# Designing a minibinder for an Arthrobacter Rv2175c C-terminal domain-containing protein

Target sequence: MNDRDTHQRHSSHPAAASRSVPSGKAAQALWQAMEKDGLYTITEAALRLGFGYGPNARASRLTGKGKVLAVKRGDKFLYPAFQFDEPGGRLLPAVKDVIRMGRSAGWTDEQVALWFYATNRSLRGKRPVEVRDDEEQLIGTAQKDMAG

Starting binder: MPTLEELRAAYERQTPLPPAGTPESERDIEAFYEFLQRQDRENPFTGLSPDRIFADNYLDFLEEQQ

Here is the predicted structure of the unmutated complex.
Amino acid sequence: MNDRDTHQRHSSHPAAASRSVPSGKAAQALWQAMEKDGLYTITEAALRLGFGYGPNARASRLTGKGKVLAVKRGDKFLYPAFQFDEPGGRLLPAVKDVIRMGRSAGWTDEQVALWFYATNRSLRGKRPVEVRDDEEQLIGTAQKDMAG
Amino acid sequence: MPTLEELRAAYERQTPLPPAGTPESERDIEAFYEFLQRQDRENPFTGLSPDRIFADNYLDFLEEQQ
């Protein structure tokens, strides 16, 4: 259980995010869990969203211009799988809104991604990624941790 | 704003297909560069590496190409 999820409403700098997001060794375990669920290359993310490479590119939707999470792992930027609707090939709406909230609060994409994987007191010890389909609960938790 | 050369290098680092140096990738890189020039005029890329700029914008570019 992680009690470091205290939200700082004013924050546009790293210290506030660190209260809500583990660092160091605790973050390493969260990265491993996220990697196990999947980190896509840009090409893989594009294919899941229906952007083709080739003559038969299909129309699909990247709803909400500008924002999937891209996390730096080594010298590459990868796209965590949890943000995609696997059967639908599009971004999950509530996840997209949380990403926007985190960025507006000054969090890096890496910090937002780790927040999804850290156990959360407002969720009675569940991780936000486990409730990503429950829009009301996810948004409410993010509002507490990321925005005033 | 990255130079075209910096963007080509970022493309090669970040995407496994198509490889840099192919006709397909070169057309794609040039079109993306023009897209980025438009984005930079509206909201300058300040303090961002070419790889981050690539990662933040390439899917938006693909959406525009639809």
């Amino acid at each position: 259980m992680n009690d470091r999820d205290t939200h700082q409403r004013h924050s546009s700098h790293p210290a506030a995010a660190s209260r809500s997001v583990p660092s160091g060794k605790a973050a390493q375990a969260l990265w491993q869990a996220m990697e196990k669920d999947g980190l896509y290359t840009i090409t893989e993310a594009a294919l899941r969203l229906g952007f083709g490479y080739g003559p038969n590119a299909r129309a699909s939707r990247l709803t909400g211009k500008g924002k999937v999470l891209a996390v730096k792992r080594g010298d590459k930027f990868l796209y965590p799988a949890f943000q995609f609707d696997e059967p639908g090939g599009r971004l999950l709406p509530a996840v997209k809104d949380v990403i926007r909230m985190g960025r507006s609060a000054g969090w890096t994409d890496e910090q937002v991604a780790l927040w999804f994987y850290a156990t959360n007191r407002s969720l009675r010890g569940k991780r936000p990624v486990e409730v990503r389909d429950d829009e009301e609960q996810l948004i409410g938790t993010a509002q507490k941790d990321m925005a005033g | 704003m990255p130079t075209l050369e910096e963007l080509r290098a970022a493309y090669e680092r970040q995407t496994p297909l198509p490889p840099a140096g192919t006709p397909e990738s070169e057309r794609d890189i040039e079109a993306f560069y023009e897209f980025l020039q438009r984005q930079d005029r509206e909201n300058p890329f300040t303090g961002l590496s070419p790889d981050r700029i690539f990662a933040d914008n390439y899917l938006d570019f693909l959406e525009e190409q639809q």

Every structure and outcome here is a computer prediction, not a laboratory measurement.

## 1. What do T15G and L48K do to the starting binder?

Predicted affinity rises, and this candidate becomes the running best. In the binder's first loop, Thr15 only grazes the target's Ile42 and Thr43, whereas Gly15 hydrogen-bonds to Thr43 through its backbone. Glycine may let the loop settle closer. Position 48 makes no lasting contact either way, though its contribution cannot be separated.

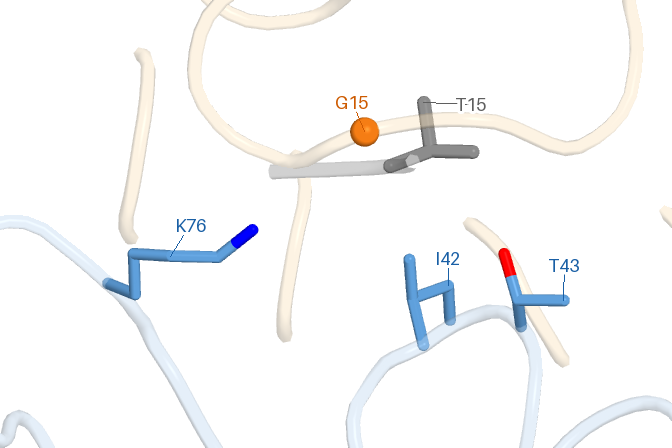
T15G near target Ile42, Thr43 and Lys76, with the old side chain gray, the new one orange and target residues blue. Throughout, dashed lines are the polar contacts of just the one model drawn; the text follows the consensus of the predictions, so the two can differ.

## 2. What happens when P2I, P16G and P18K are added?

This candidate comes out ahead in the prediction and is carried forward. Binder Pro16 only brushes target Thr43, while Gly16 makes a backbone hydrogen bond to it, plausibly because glycine has the backbone NH that proline lacks. Positions 2 and 18 show no consistent contact before or after.

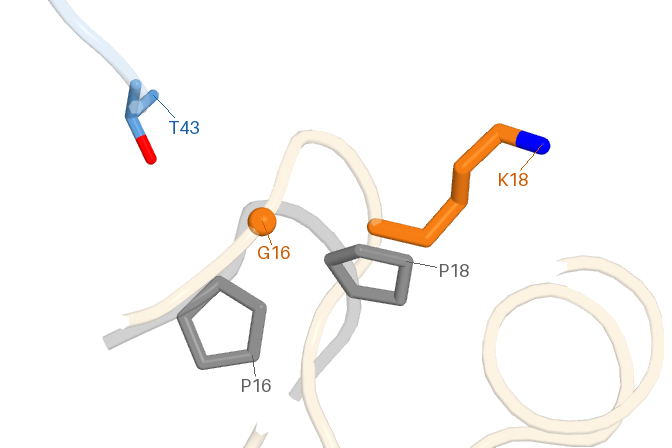
P16G and P18K, with target Thr43.

## 3. How does the binder fare with Q14N, R52E and F54L?

It is expected to be a weaker binder than the running best. In helix 1, the shorter Asn14 loses Gln14's hydrogen bonds to the target backbone at Asp75 and Phe77. In helix 3, Glu52 gives up Arg52's salt bridges to target Asp109 and Glu110 and its hydrogen bond to Ala70. Binder Leu54 keeps phenylalanine's contact with target Ile42, so the polar losses are the likelier cause.

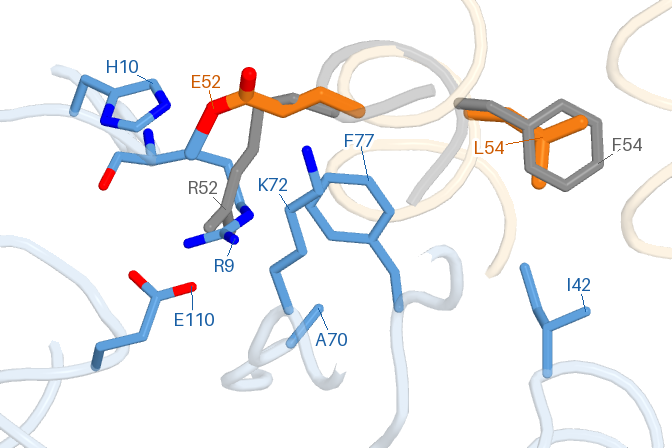
R52E and F54L, with target Ile42, Ala70, Phe77 and Glu110.

## 4. What about G15F with A55V?

Predicted affinity falls sharply, and no reliable bound structure emerges. Binder Ala55, in helix 3, normally rests against target Phe77 and hydrogen-bonds to Tyr79 through its backbone. Branched valine may crowd that spot, or phenylalanine may disrupt the loop.

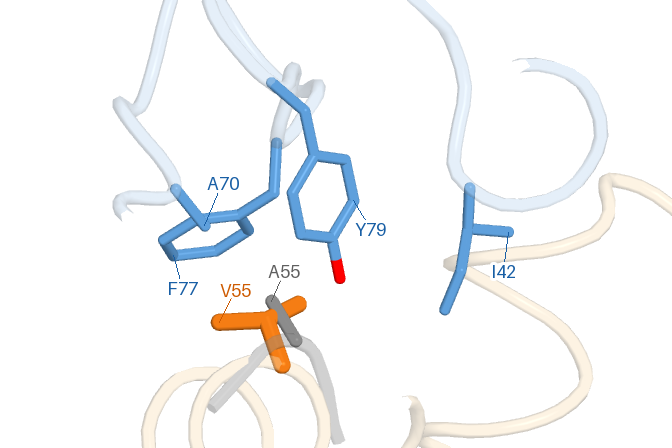
A55V, with target Ile42, Ala70, Phe77 and Tyr79.

## 5. Where do L17E and Q66L leave the design?

They leave it behind in the prediction. The binder's loop residue Leu17 lies against target Ala46, Leu47 and Phe51, a nonpolar patch poorly suited to a charge, and Glu17 touches Tyr53 instead. At the binder's tail, Leu66 keeps Gln66's contact with target Phe51 but loses its hydrogen bond to Ser60.

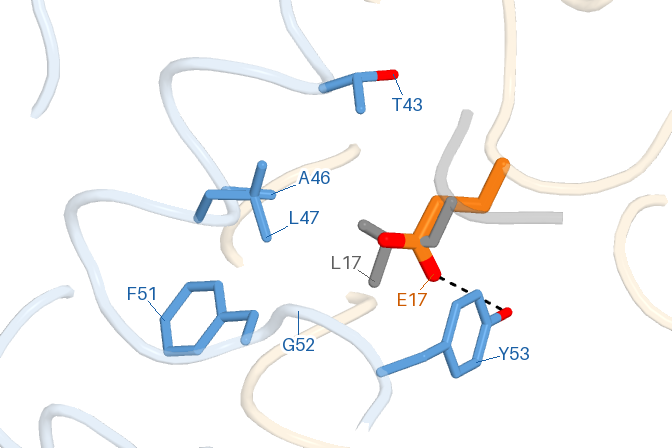
L17E, with target Ala46, Leu47, Phe51 and Tyr53.

## 6. What follows from L17F, A55L and E63D?

The candidate lands far behind, without a dependable predicted complex. Binder positions 17 and 55 stay nonpolar but grow, which could overfill their sites. Asp63 also shortens a helix 3 side chain that lay against target Phe51 and Leu62. Any of these could be responsible.

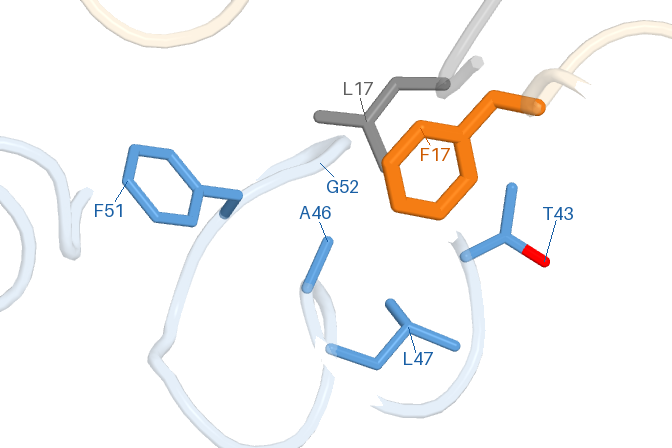
L17F, with target Ala46, Leu47 and Phe51.

## 7. How do L17E, D56E and E63Y play out?

A much weaker binder is expected. Binder Glu17 again leaves the nonpolar patch, and Glu56, like Asp56, sits near the like charge of target Asp109. Binder Tyr63 touches target Phe51 and Ser60 in place of Phe51 and Leu62. The binder's Arg52 also loses its links to target Ala70 and Asp109, which may deepen the drop.

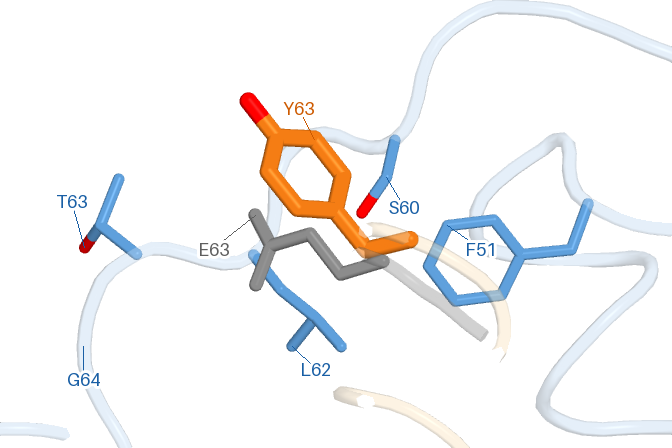
E63Y, with target Phe51, Ser60 and Leu62.

## 8. What is the effect of L17D and A55S?

Predicted affinity drops steeply. Binder Ser55 retains alanine's contacts with target Phe77 and Tyr79, but Asp17 trades Ala46, Leu47 and Phe51 for Tyr53. This again suggests that an acid cannot replace leucine here, although serine may share the blame.

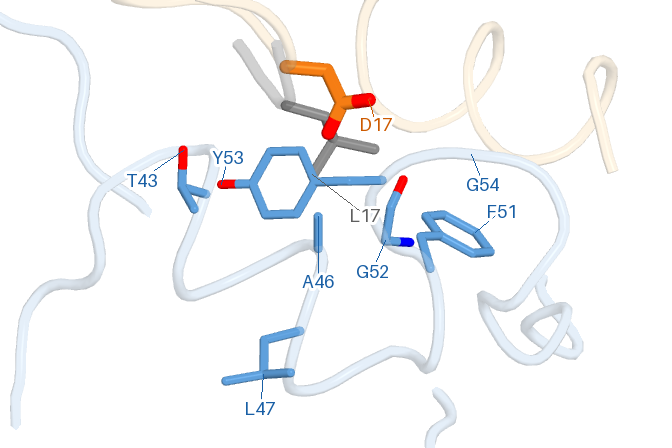
L17D, with target Ala46, Leu47, Phe51 and Tyr53.

## 9. What if Q14E is paired with R52E?

The pair comes out far behind in the prediction. Binder Glu14 keeps the hydrogen bond to target Phe77 but loses the one to Asp75. Binder Glu52 still touches Phe77, but it replaces a charge that complements target Asp109 and Glu110 with one that should repel them.

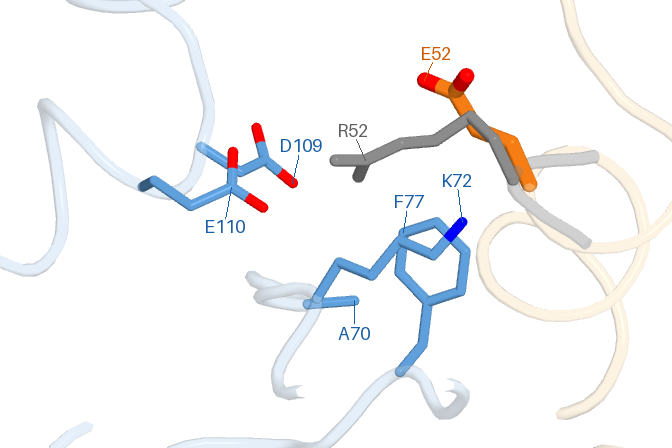
R52E, with target Ala70, Phe77, Asp109 and Glu110.

## 10. How does R52H perform alongside E63F?

This candidate is expected to bind much more weakly. Histidine is shorter than arginine and mostly uncharged, and binder His52 keeps only the contact with target Phe77. Binder Phe63 extends its contacts to target Leu49 and Ser60, which apparently cannot offset the lost salt bridges and hydrogen bond.

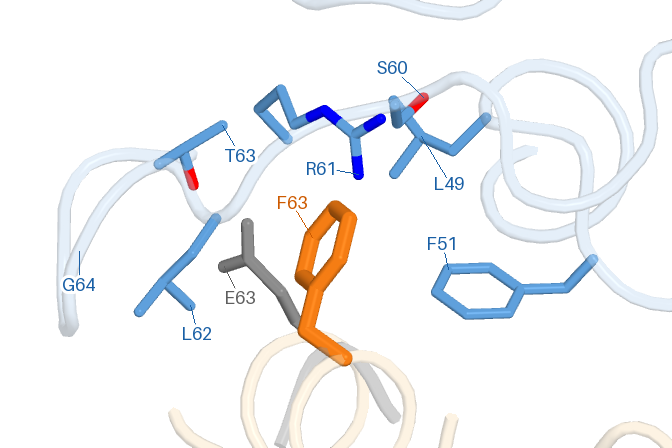
E63F, with target Leu49, Phe51, Ser60 and Leu62.

## 11. What do Q39R and Q66Y change?

Predicted affinity falls. In helix 2, binder Gln39 touches target Lys65, while Arg39 does not, perhaps because the positive charges repel. Binder Tyr66 stays against target Phe51 but loses glutamine's hydrogen bond to Ser60.

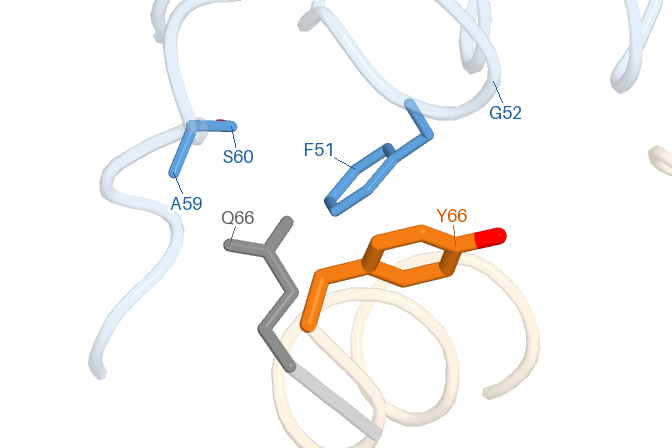
Q66Y, with target Phe51, Ala59 and Ser60.

## 12. What becomes of the complex with R13K and Y58P?

The candidate falls far behind, and the prediction finds no convincing binding arrangement. Binder Arg13 bonds to target Lys76 through its backbone, which lysine could also do. Proline is the likelier culprit, since it removes Tyr58's contact with target Ile42 and could kink the binder's helix 3.

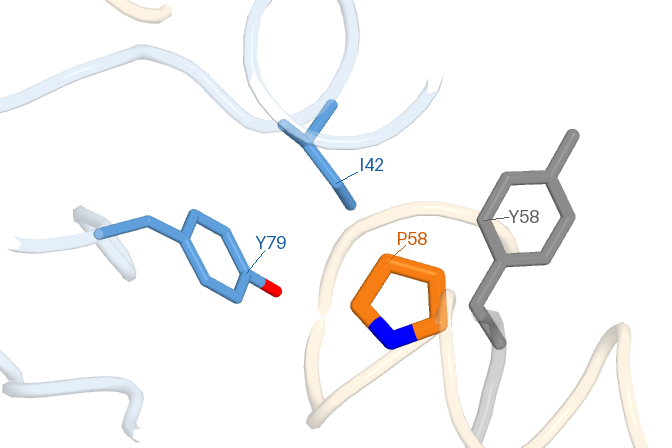
Y58P, with target Ile42 and Tyr79.

## 13. How do G15S and A55S compare with the running best?

They come out behind in the prediction. Each serine keeps its predecessor's contacts, but binder Gly16 loses its bond to target Thr43, and Leu17 slips off Ala46 and Leu47. A side chain at position 15 may shift the loop, though neither mutation is tested alone.

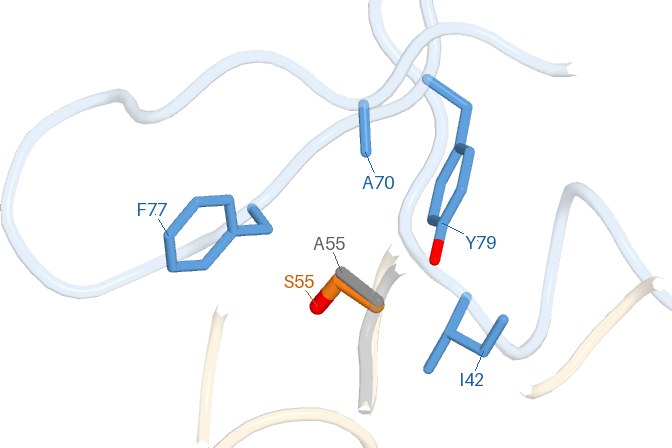
A55S, with target Ile42, Ala70, Phe77 and Tyr79.

## 14. What comes of Q14M and Q66E?

Predicted affinity holds about level, and the running best stays. Binder Met14 swaps glutamine's hydrogen bonds for nonpolar contact with target Phe77, while Glu66 lets go of Phe51 and Ser60. Neither glutamine's hydrogen bonds therefore seem indispensable.

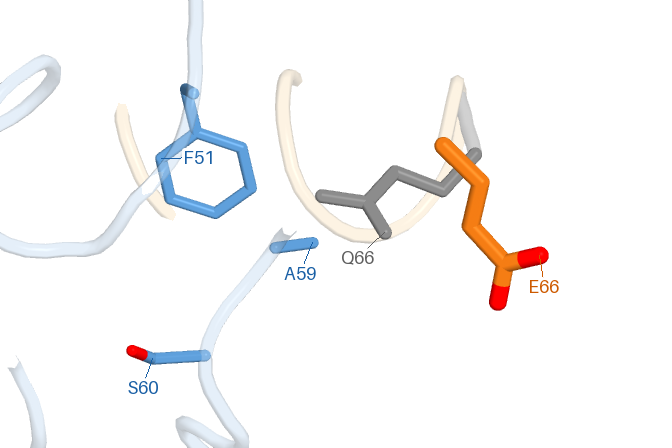
Q66E, with target Phe51, Ala59 and Ser60.

## 15. What happens with F32M and F54L?

The result is expected to be a stronger binder and becomes the running best. Binder position 32, in helix 2, stays clear of the target, and Leu54 touches target Ile42 as Phe54 did. The contacts do not explain the gain.

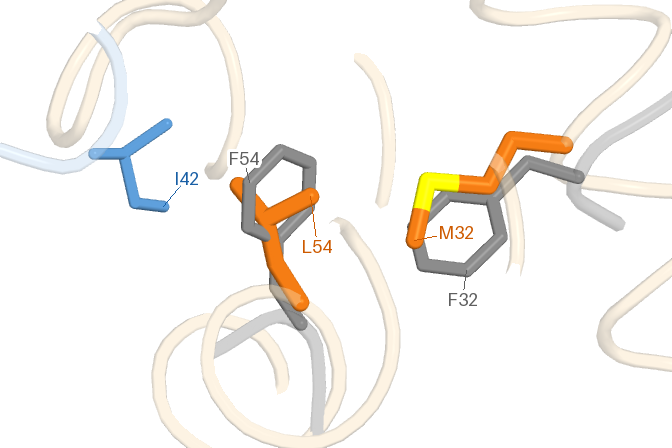
F54L and F32M, with target Ile42.

## 16. What do L59W and E63V bring?

The prediction is essentially unchanged, so neither is kept. In helix 3, binder Trp59 retains leucine's contacts with target Ala46, Leu49, Val68 and Tyr79, adds Ile42 and Ala45, and hydrogen-bonds to Tyr79. Binder Val63 adds target Leu62 to Phe51. However, the binder's Leu54 loses target Ile42, which may offset these additions.

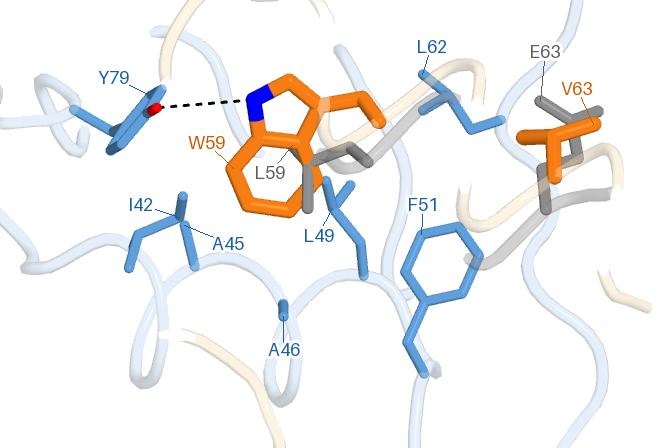
L59W and E63V, with target Ile42, Ala46, Leu49, Phe51 and Tyr79.

## 17. What is the outcome of Q14Y, G15N and L17Y?

Predicted affinity plunges. Binder Tyr14 touches target Lys76 without glutamine's hydrogen bonds, and Asn15 only skims Ile42. Binder Tyr17 meets target Thr43, abandoning leucine's nonpolar patch and backbone bond to Tyr53. Together, the larger side chains probably displace the loop.

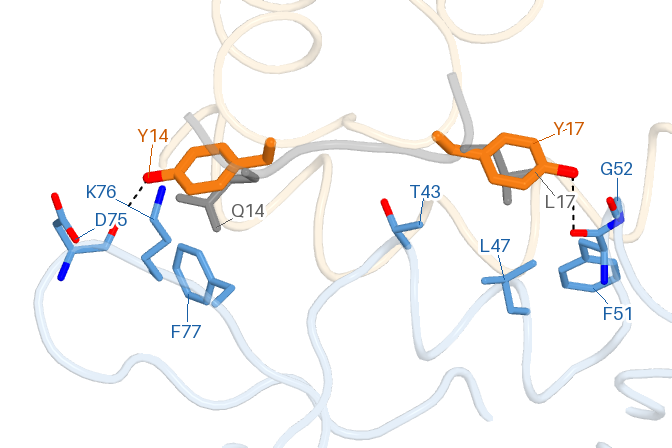
L17Y and Q14Y, with target Thr43, Leu47, Phe51, Lys76 and Phe77.

## 18. How does the design respond to G16N and E63N?

It comes out behind in the prediction. Binder Asn16 keeps the bond to target Thr43, and Asn63 adds hydrogen bonds to Ser60 and Leu62. Yet binder Gln14 loses its bonds to target Asp75 and Phe77, and Leu17 loses Ala46, suggesting a less favorable fit around the loop.

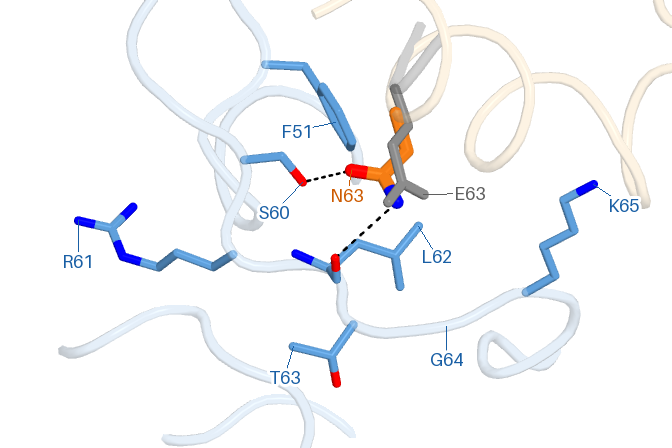
E63N, with target Phe51, Ser60 and Leu62.

## Which design is best overall?

Candidate 15 is best, with a confidently predicted interface and much higher predicted affinity than the start. It carries P2I, T15G, P16G, P18K, F32M, L48K and F54L.

Final binder: MITLEELRAAYERQGGLKPAGTPESERDIEAMYEFLQRQDRENPFTGKSPDRILADNYLDFLEEQQ

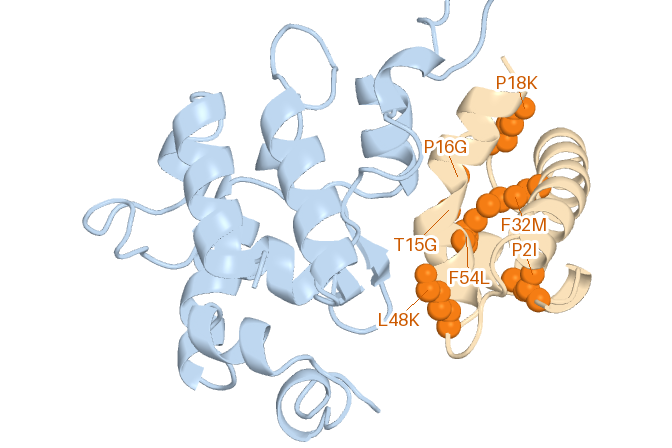
The final complex, with the target pale blue, the binder pale orange and side chains that differ from the start as orange spheres.

## What does this target want from a binder?

The predictions favor glycines at binder positions 15 and 16, beside target Thr43, followed by Leu17 against target Ala46, Leu47 and Phe51. Every candidate with an acidic or aromatic residue at 17 falls behind, though always with other mutations present.

In helix 3, they favor Arg52, long and positive, facing target Asp109 and Glu110, and a small Ala55 against target Phe77. Binder Leu54 and Tyr58 cover target Ile42, while a nonpolar residue at 59 meets Ala46, Leu49, Val68 and Tyr79. Binder positions 14, 59, 63 and 66 tolerate some substitutions, but extra contacts alone do not ensure higher predicted affinity.

The changes to avoid appear to be replacing the binder's Leu17 or Arg52, enlarging its residues 15, 16 or 55, and putting proline into helix 3.